# Designing a minibinder for the loops of an EF-Tu-like domain

The surface this binder covers is made mostly of two loops. One carries a serine, a valine and a proline in a row, and the other runs from a cluster of serines and aspartates to a phenylalanine, with charged residues on the strands nearby. The target is a translation elongation factor EFTu/EF1A C-terminal domain-containing protein from a Flavobacteriales bacterium.

Target sequence: MSTSSEIFAQIAFLSTKNGGRSVPFGQGFSPKLVFDSSPCEYFTIFNLSDSDTLFPGDQIKLQLQIKGNPGIHLHKGASFILLEGQRTIGSGTIMDILSEQ

The binder is a 93-residue minibinder that meets these loops with its first and third helices.

Starting design: SEEEEKRRRFYQRLIPRLEDFKERNRGDPPRRRALAAMIDFARLVLAHIGAASAADHRFTMEMLNILEGGGPFDAVAAAVRAQRRRFRRAIRR

Predicted starting complex, target first:
């Protein structure tokens, strides 16, 4: 039974004008992830170094951990949104599942 | 170095966003003061990027997170001006 999964995803962060963050973010950033197919929220950990920075409006591919057990919702091609509190700050698609623990 | 280029790109992208943010907040003087201090600091660091450190980046990110959370803006301005003085002293050694 896995308690976390590592994925490679393409993510589009909302621009500030479209309701995203006002400022960039970096190491320690831990948004919640919600699959389009389920209302459940999952904690994430982004794999960022102390020199990595993400800007609102960026479209990027990166590795992240999803904490918990999403079951059937975790598959290549799955779509999701990212939340900071109640605010949607981005969306993405799973490109590859790197590991499940 | 690759780390230096990452830092250079960060400050290059940050400055115009802070300038735009400042223009959008004409009715909020404390926020404008904090943003002005951040811009001034970021410009100084960019001009001396070889002296920039991971600690400067961490400090900048901490201040940005406080700005995102809505304050306290005058404390941010003061902290940023102090950091600018420390950075300026460091580049004179």
């Amino acid at each position: 039974m896995s308690t976390s999964s590592e994925i490679f995803a393409q993510i589009a962060f909302l621009s500030t004008k479209n309701g995203g963050r006002s400022v960039p973010f970096g190491q320690g950033f831990s948004p919640k992830l919600v699959f389009d197919s389920s209302p459940c929220e999952y904690f994430t950990i982004f794999n960022l170094s102390d020199s990595d920075t993400l800007f609102p409006g960026d479209q990027i591919k990166l590795q992240l951990q999803i904490k918990g057990n999403p079951g059937i919702h975790l598959h290549k091609g799955a779509s999701f949104i990212l939340l900071e509190g109640q605010r949607t700050i981005g969306s993405g698609t799973i490109m590859d599942i790197l590991s499940e623990q | 170095s690759e780390e230096e280029e990452k830092r250079r790109r960060f400050y290059q992208r940050l400055i115009p966003r802070l300038e735009d943010f400042k223009e959008r907040n004409r009715g909020d003087p404390p926020r404008r003061r904090a943003l002005a201090a951040m811009i001034d600091f970021a410009r100084l660091v960019l001009a001396h990027i070889g002296a920039a450190s991971a600690a400067d980046h961490r400090f900048t990110m901490e201040m940005l997170n406080i700005l995102e959370g809505g304050g306290p803006f005058d404390a941010v301005a003061a902290a940023v001006r102090a950091q600018r003085r420390r950075f300026r002293r460091a580049i004179r050694r």

The structures and binding effects described here come from a prediction model, so they are plausible guesses rather than measurements. Each mutant is built on the running best and compared with it, and every mutation is in the binder.

## Around the target's Pro24 and Phe55

The double mutant Phe10Tyr and Phe21Tyr is predicted to bind far worse. In the starting design, Phe10 rests on the target's Thr53 and Phe55, and Phe21 on its Ser22 and Val23. The mutant has no reliable placement on the target. An added hydroxyl may be hard to accommodate at either site, but the two cannot be separated.

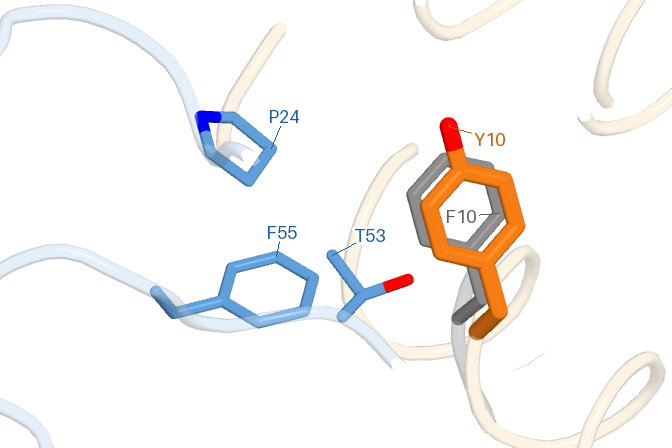
Phe10Tyr near the target's Pro24, Thr53 and Phe55, with the old side chain in gray, the new one in orange and target residues in blue. Dashes in these pictures mark polar contacts in a single prediction; a bond that most other predictions lack is treated as absent in the text.

Leu14Phe is computed to be strongly unfavorable. Leu14 lies against the target's Pro24, and with phenylalanine the model cannot settle on a bound arrangement. Both side chains are hydrophobic, so the trouble is probably the size or shape of the ring.

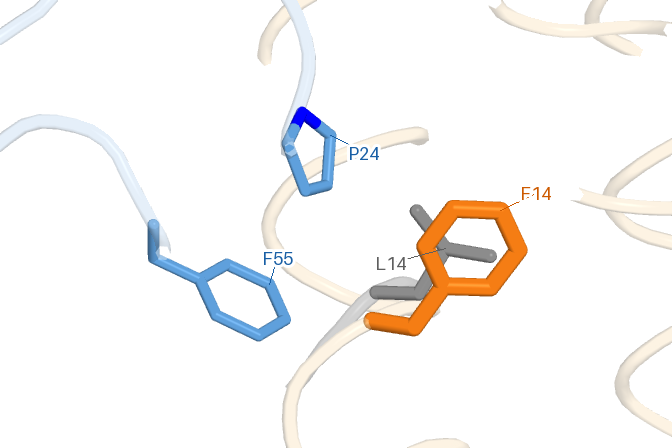
Leu14Phe beside the target's Pro24 and Phe55.

Pairing Arg13Phe with Met61Arg also gives a design predicted to bind far worse. Arg13 lies along the target's Phe55 and forms a salt bridge with its Asp58, while Met61 contacts its Phe25. The mutant removes a charge pair at one site and puts a charge into a nonpolar contact at the other. Either could explain why no convincing complex emerges.

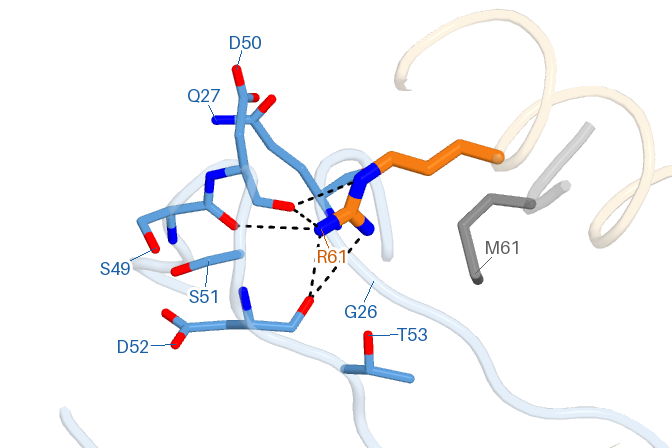
Met61Arg with the target's Gly26, Gln27 and Ser49 through Thr53.

Arg17Val with Ala54Arg is computed to be favorable. Val17 keeps the contact that Arg17 made with the target's Phe55, using a compact, uncharged side chain. Arg54 just grazes the target's Asp50, where alanine had no steady contact, and the binder's Met61 now reaches the target's Thr53. Either mutation may be responsible, and both go into the running best.

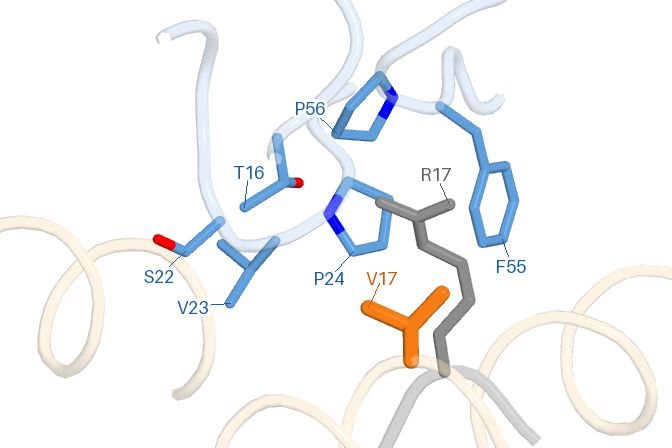
Arg17Val among the target's Ser22, Val23, Pro24, Phe55 and Pro56.

## The charged edges of the interface

With Lys6Asn and Arg13Met, the binder is predicted to bind much worse. Lys6 pairs with the target's Asp52, as Arg13 does with its Asp58. Neither neutral replacement can form a salt bridge, which may be why the binding mode becomes uncertain.

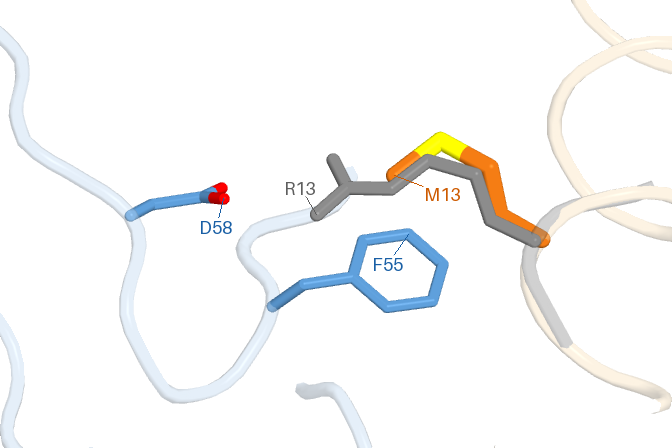
Arg13Met next to the target's Phe55 and Asp58.

Arg13Tyr on its own is computed to be highly unfavorable. A tyrosine could in principle stack on the target's Phe55, yet the model finds no dependable complex. This suggests that a ring cannot replace arginine's pairing of a long, flexible stem with a positive tip that reaches the target's Asp58.

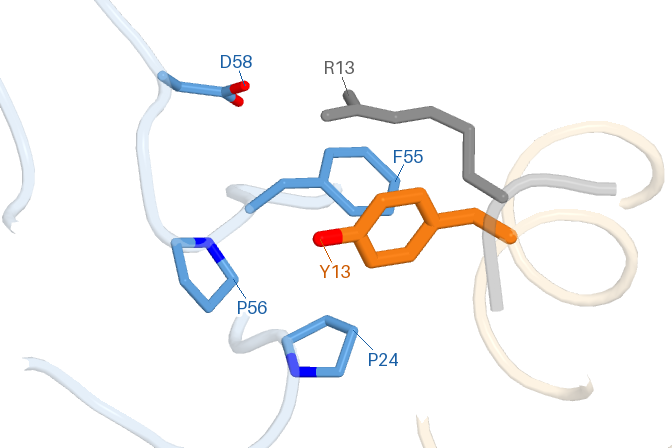
Arg13Tyr with the target's Pro24, Phe55, Pro56 and Asp58.

The triple mutant Arg13Met, Arg24Tyr and Glu68Asp is predicted to bind far worse. The binder's Arg24 only brushes the target's Thr16 and Lys17. Glu68 does much more, hydrogen bonding to the backbone of the target's Ser22 and Val23 and forming a salt bridge with its Arg87. A shorter aspartate might not reach these partners, but the mutant has no trustworthy placement, and losing Arg13 could be enough to explain that.

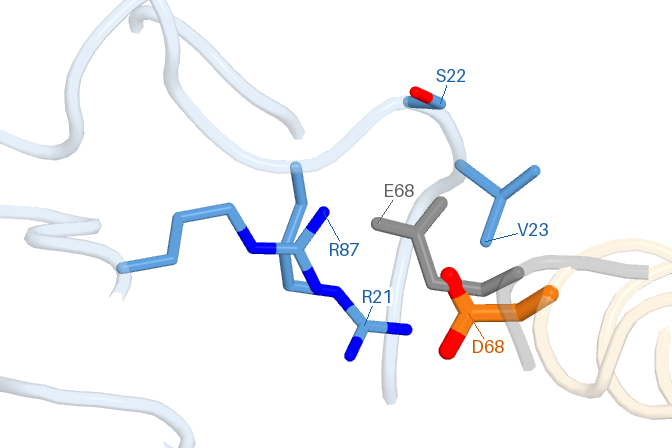
Glu68Asp near the target's Arg21, Ser22, Val23 and Arg87.

## Where the third helix meets both loops

Combining Val17Ile, Arg58Leu and Met61Leu is computed to be unfavorable. Ile17 adds the target's Pro24 to its Phe55 contact, but the third helix gives ground. The binder's Arg58 had a salt bridge with the target's Asp50, which leucine can only lean against. Leu61 merely skims the target's Phe25 and Thr53, where methionine was well seated, and the binder's His57 comes away from the target's Ser51. These losses plausibly outweigh the gain.

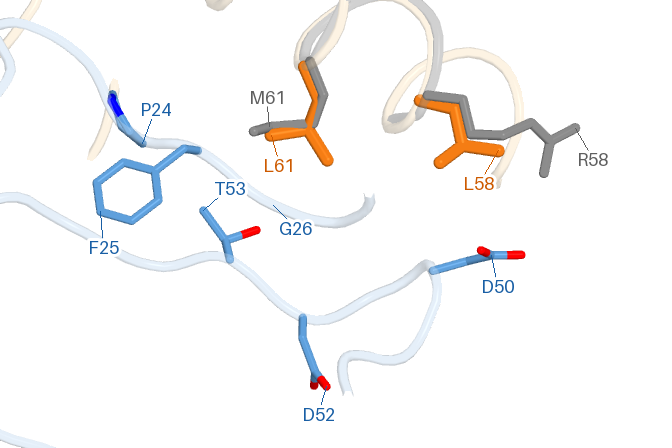
Met61Leu and Arg58Leu with the target's Phe25, Gly26, Asp50, Asp52 and Thr53.

His57Tyr with Glu68Asn is predicted to bind about as well as the running best. Tyr57 keeps histidine's contact with the target's Ser51 and hydrogen bond to its Thr53, and adds a bond to its Asp52 backbone. Asn68 stays against the target's Val23 but gives up the backbone bonds and the Arg87 salt bridge. It also hydrogen bonds to the target's Glu84, whose charge sat close to the like charge of Glu68. Gains and losses may cancel, and neither mutation is kept.

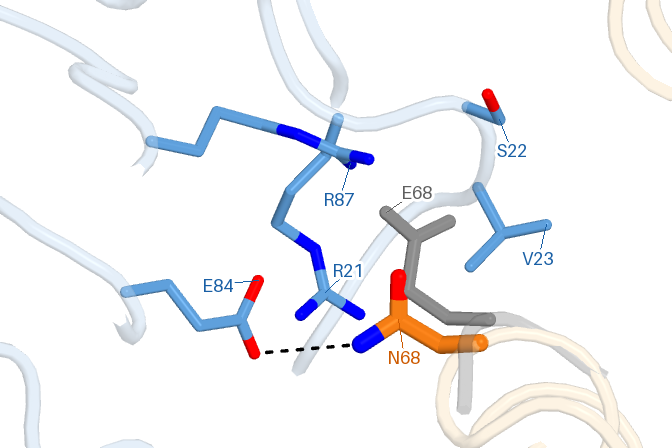
Glu68Asn with the target's Arg21, Ser22, Val23, Glu84 and Arg87.

Together, Arg54Lys, Leu64Trp and Asn65Ala are computed to be very unfavorable. Leu64 sits on the target's Val23 and Pro24, Asn65 hydrogen bonds to its Arg21, and Arg54 is only lightly engaged with its Asp50. The mutant yields no clear bound structure. Crowding by tryptophan is a reasonable suspect, though the other two mutations may contribute.

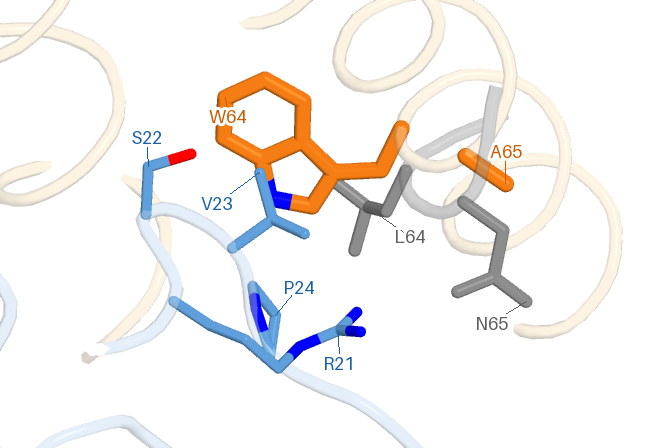
Leu64Trp and Asn65Ala along the target's Arg21, Ser22, Val23 and Pro24.

## Along the target's Asp50 to Asp58

The mutant carrying Arg13Gln, Val17Ala and Arg58Met is predicted to bind worse. Gln13 still lies on the target's Phe55 but lacks the salt bridge to its Asp58, and Ala17 makes no steady contact. The binder's Met58 scarcely reaches the target's Asp50, the former partner of Arg58, and Met61 loses the target's Thr53. Both charge pairing and packing are thinned, so no single mutation can take the blame.

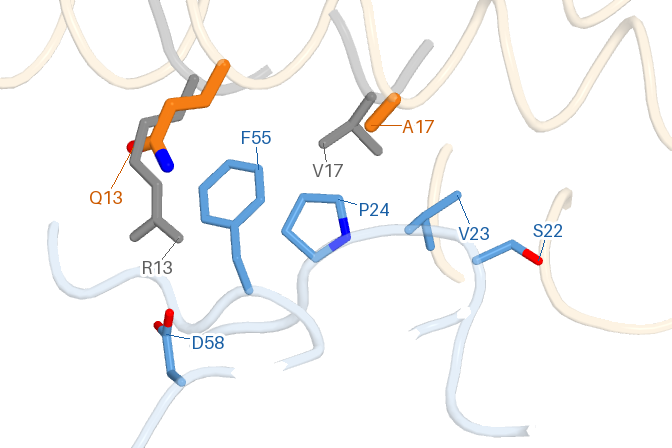
Arg13Gln and Val17Ala with the target's Val23, Pro24, Phe55 and Asp58.

His57Phe is computed to be favorable. Phenylalanine gives up histidine's hydrogen bond to the target's Thr53 and settles against both Ser51 and Thr53 instead. Elsewhere in the binder, Phe10 gains the target's Pro24, while Arg58 loses its salt bridge to the target's Asp50. A snug ring seems to be worth more here than those polar contacts, and Phe57 joins the running best.

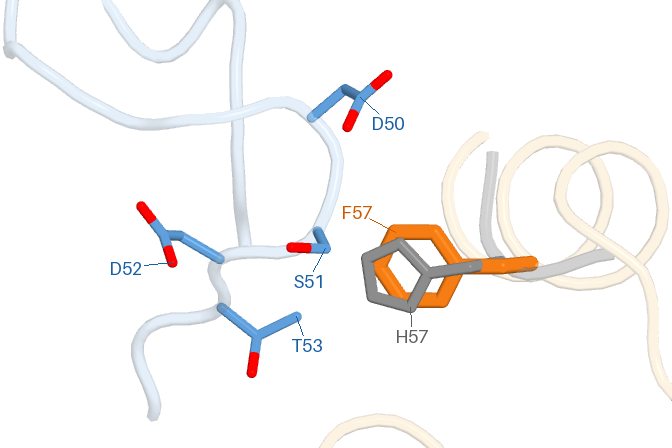
His57Phe against the target's Asp50, Ser51, Asp52 and Thr53.

## Across both helices

Glu3Arg with Leu64Asp is predicted to bind far worse, and the model cannot place it with confidence. Glu3 had a hydrogen bond to the target's Ser51, and Leu64 covered its Val23 and Pro24. Pressing a carboxylate onto that nonpolar patch is likely to be costly, although the charge reversal at position 3 could also matter.

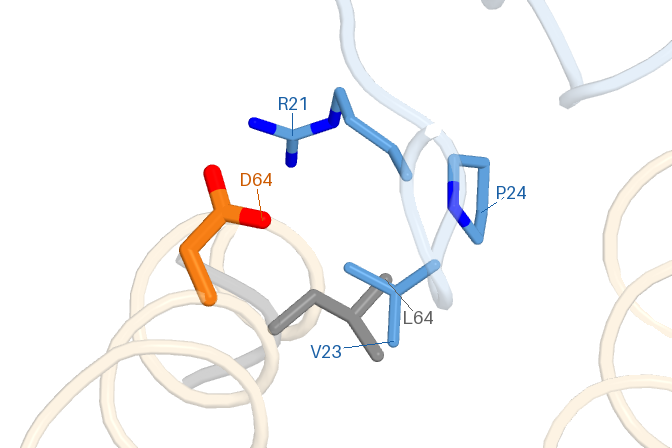
Leu64Asp, with the mutant laid onto the earlier design's pose, near the target's Arg21, Val23 and Pro24.

The combination of Arg13His, Arg24His and Met61Ser is computed to be strongly unfavorable. Histidine is shorter than Arg13 and mostly neutral, a poor partner for the target's Asp58. Serine is probably too small to cover the target's Phe25 and Thr53 as Met61 does, while Arg24 had only glancing contacts. No reliable complex remains to show which change matters most.

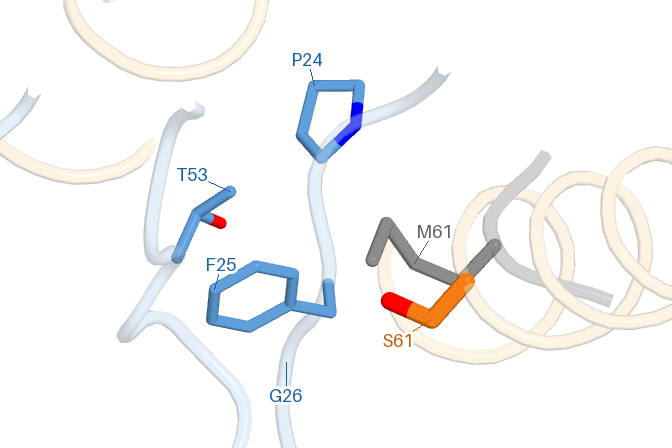
Met61Ser near the target's Pro24, Phe25, Gly26 and Thr53.

## Along the first helix

Glu23Asp is computed to be essentially neutral. Neither side chain makes steady contact with the target, and the charge is unchanged. The running best stays as it is.

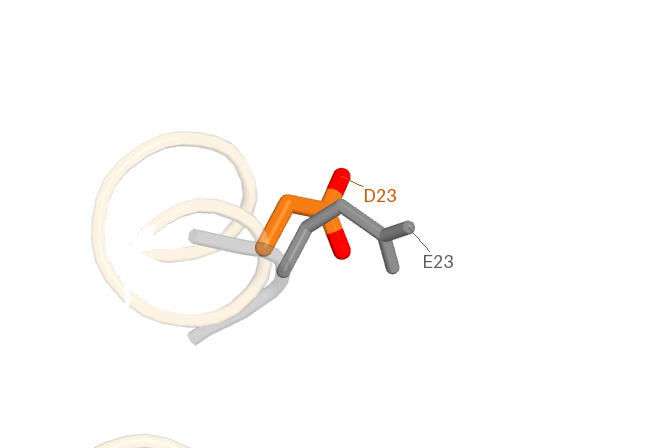
Glu23Asp, with no target residue close enough to be drawn.

A mutant with Glu4Arg, Val17Phe and Glu23Asp is predicted to bind better. Where valine touched only the target's Phe55, Phe17 spans both loops, contacting Ser22, Val23, Pro24, Phe55 and Pro56. The binder's Glu3 also draws closer to the target's Ser51, and Lys6 moves its hydrogen bond from the target's Ser51 to Ser49. Positions 4 and 23 have no steady target contact, and Glu23Asp was neutral alone. That makes Phe17 the likeliest cause, though Arg4 could help indirectly, and all three mutations are carried forward.

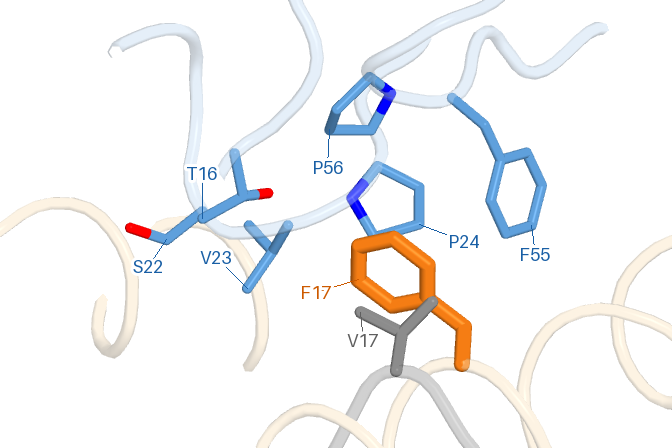
Val17Phe among the target's Ser22, Val23, Pro24, Phe55 and Pro56.

Lys6Asn alone is computed to be unfavorable. Lysine hydrogen bonds to the target's Ser49, lies against its Ser51 and pairs with its Asp52, whereas asparagine manages only a hydrogen bond to Ser51. The binder's Glu3 and Arg7 lose their own bonds to that serine. Lysine's reach and charge appear to steady this whole end of the helix.

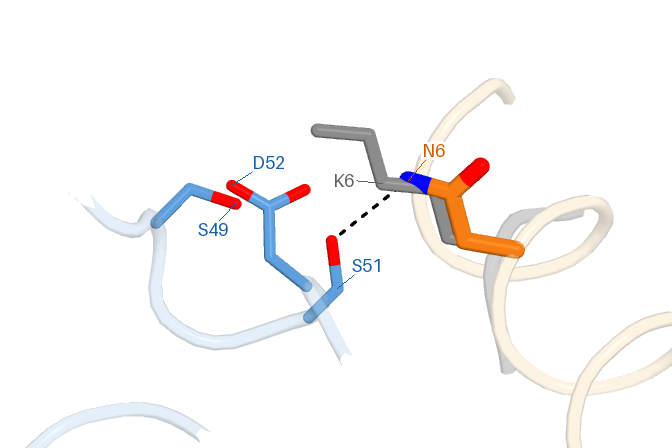
Lys6Asn with the target's Ser49, Ser51 and Asp52.

Arg13Thr with Phe21His is predicted to bind far worse. Thr13 retains contact with the target's Phe55 but has no salt bridge to its Asp58. His21 stays on the target's Ser22, as Phe21 did, and adds a hydrogen bond to its backbone. Small gains by the binder's Leu14 and Glu68 come with weaker contacts from Glu3 and Lys6. The lost salt bridge fits the other mutants at position 13, but His21 may share the cost.

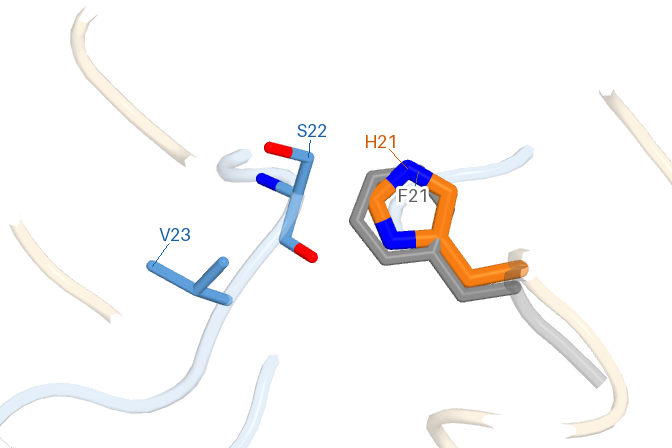
Phe21His beside the target's Ser22 and Val23.

## What this surface asks of a binder

The best design overall differs from the start by Glu4Arg, Arg17Phe, Glu23Asp, Ala54Arg and His57Phe. It is predicted to bind far better than the starting design, with a confidently modelled interface in which Arg54 now forms a salt bridge with the target's Asp50.

Final design: SEEREKRRRFYQRLIPFLEDFKDRNRGDPPRRRALAAMIDFARLVLAHIGAASRADFRFTMEMLNILEGGGPFDAVAAAVRAQRRRFRRAIRR

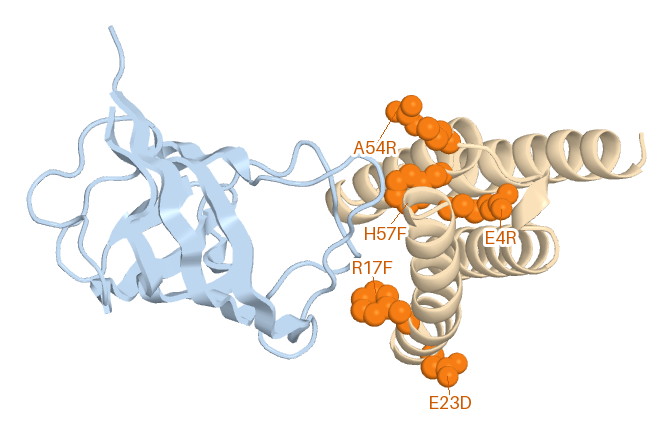
The whole final complex, with the target in pale blue, the binder in pale orange and the side chains that differ from the start as orange spheres.

The predictions favor a nonpolar center over the target's Val23, Pro24, Phe25, Thr53 and Phe55. On the binder, that means phenylalanine at 17 to span the two loops and at 57 to cover the target's Ser51 and Thr53. It also means keeping Phe10, Leu14, Phe21, Met61 and Leu64. A ring at 14 is disfavored even alone. Tyrosines at 10 and 21, histidine at 21, charged or smaller residues at 61, and bulk or charge at 64 look risky, though they appear only alongside other mutations.

Around that center, the predictions favor long, positive side chains facing the target's aspartates: Arg13 for Asp58, Lys6 for Asp52 and, less certainly, Arg54 for Asp50. The binder's Glu68 ties into the target's backbone and Arg87, but can give way to asparagine when paired with Tyr57. The clearest thing to avoid is replacing Arg13, since every mutant that does so is predicted to bind worse, most of them far worse.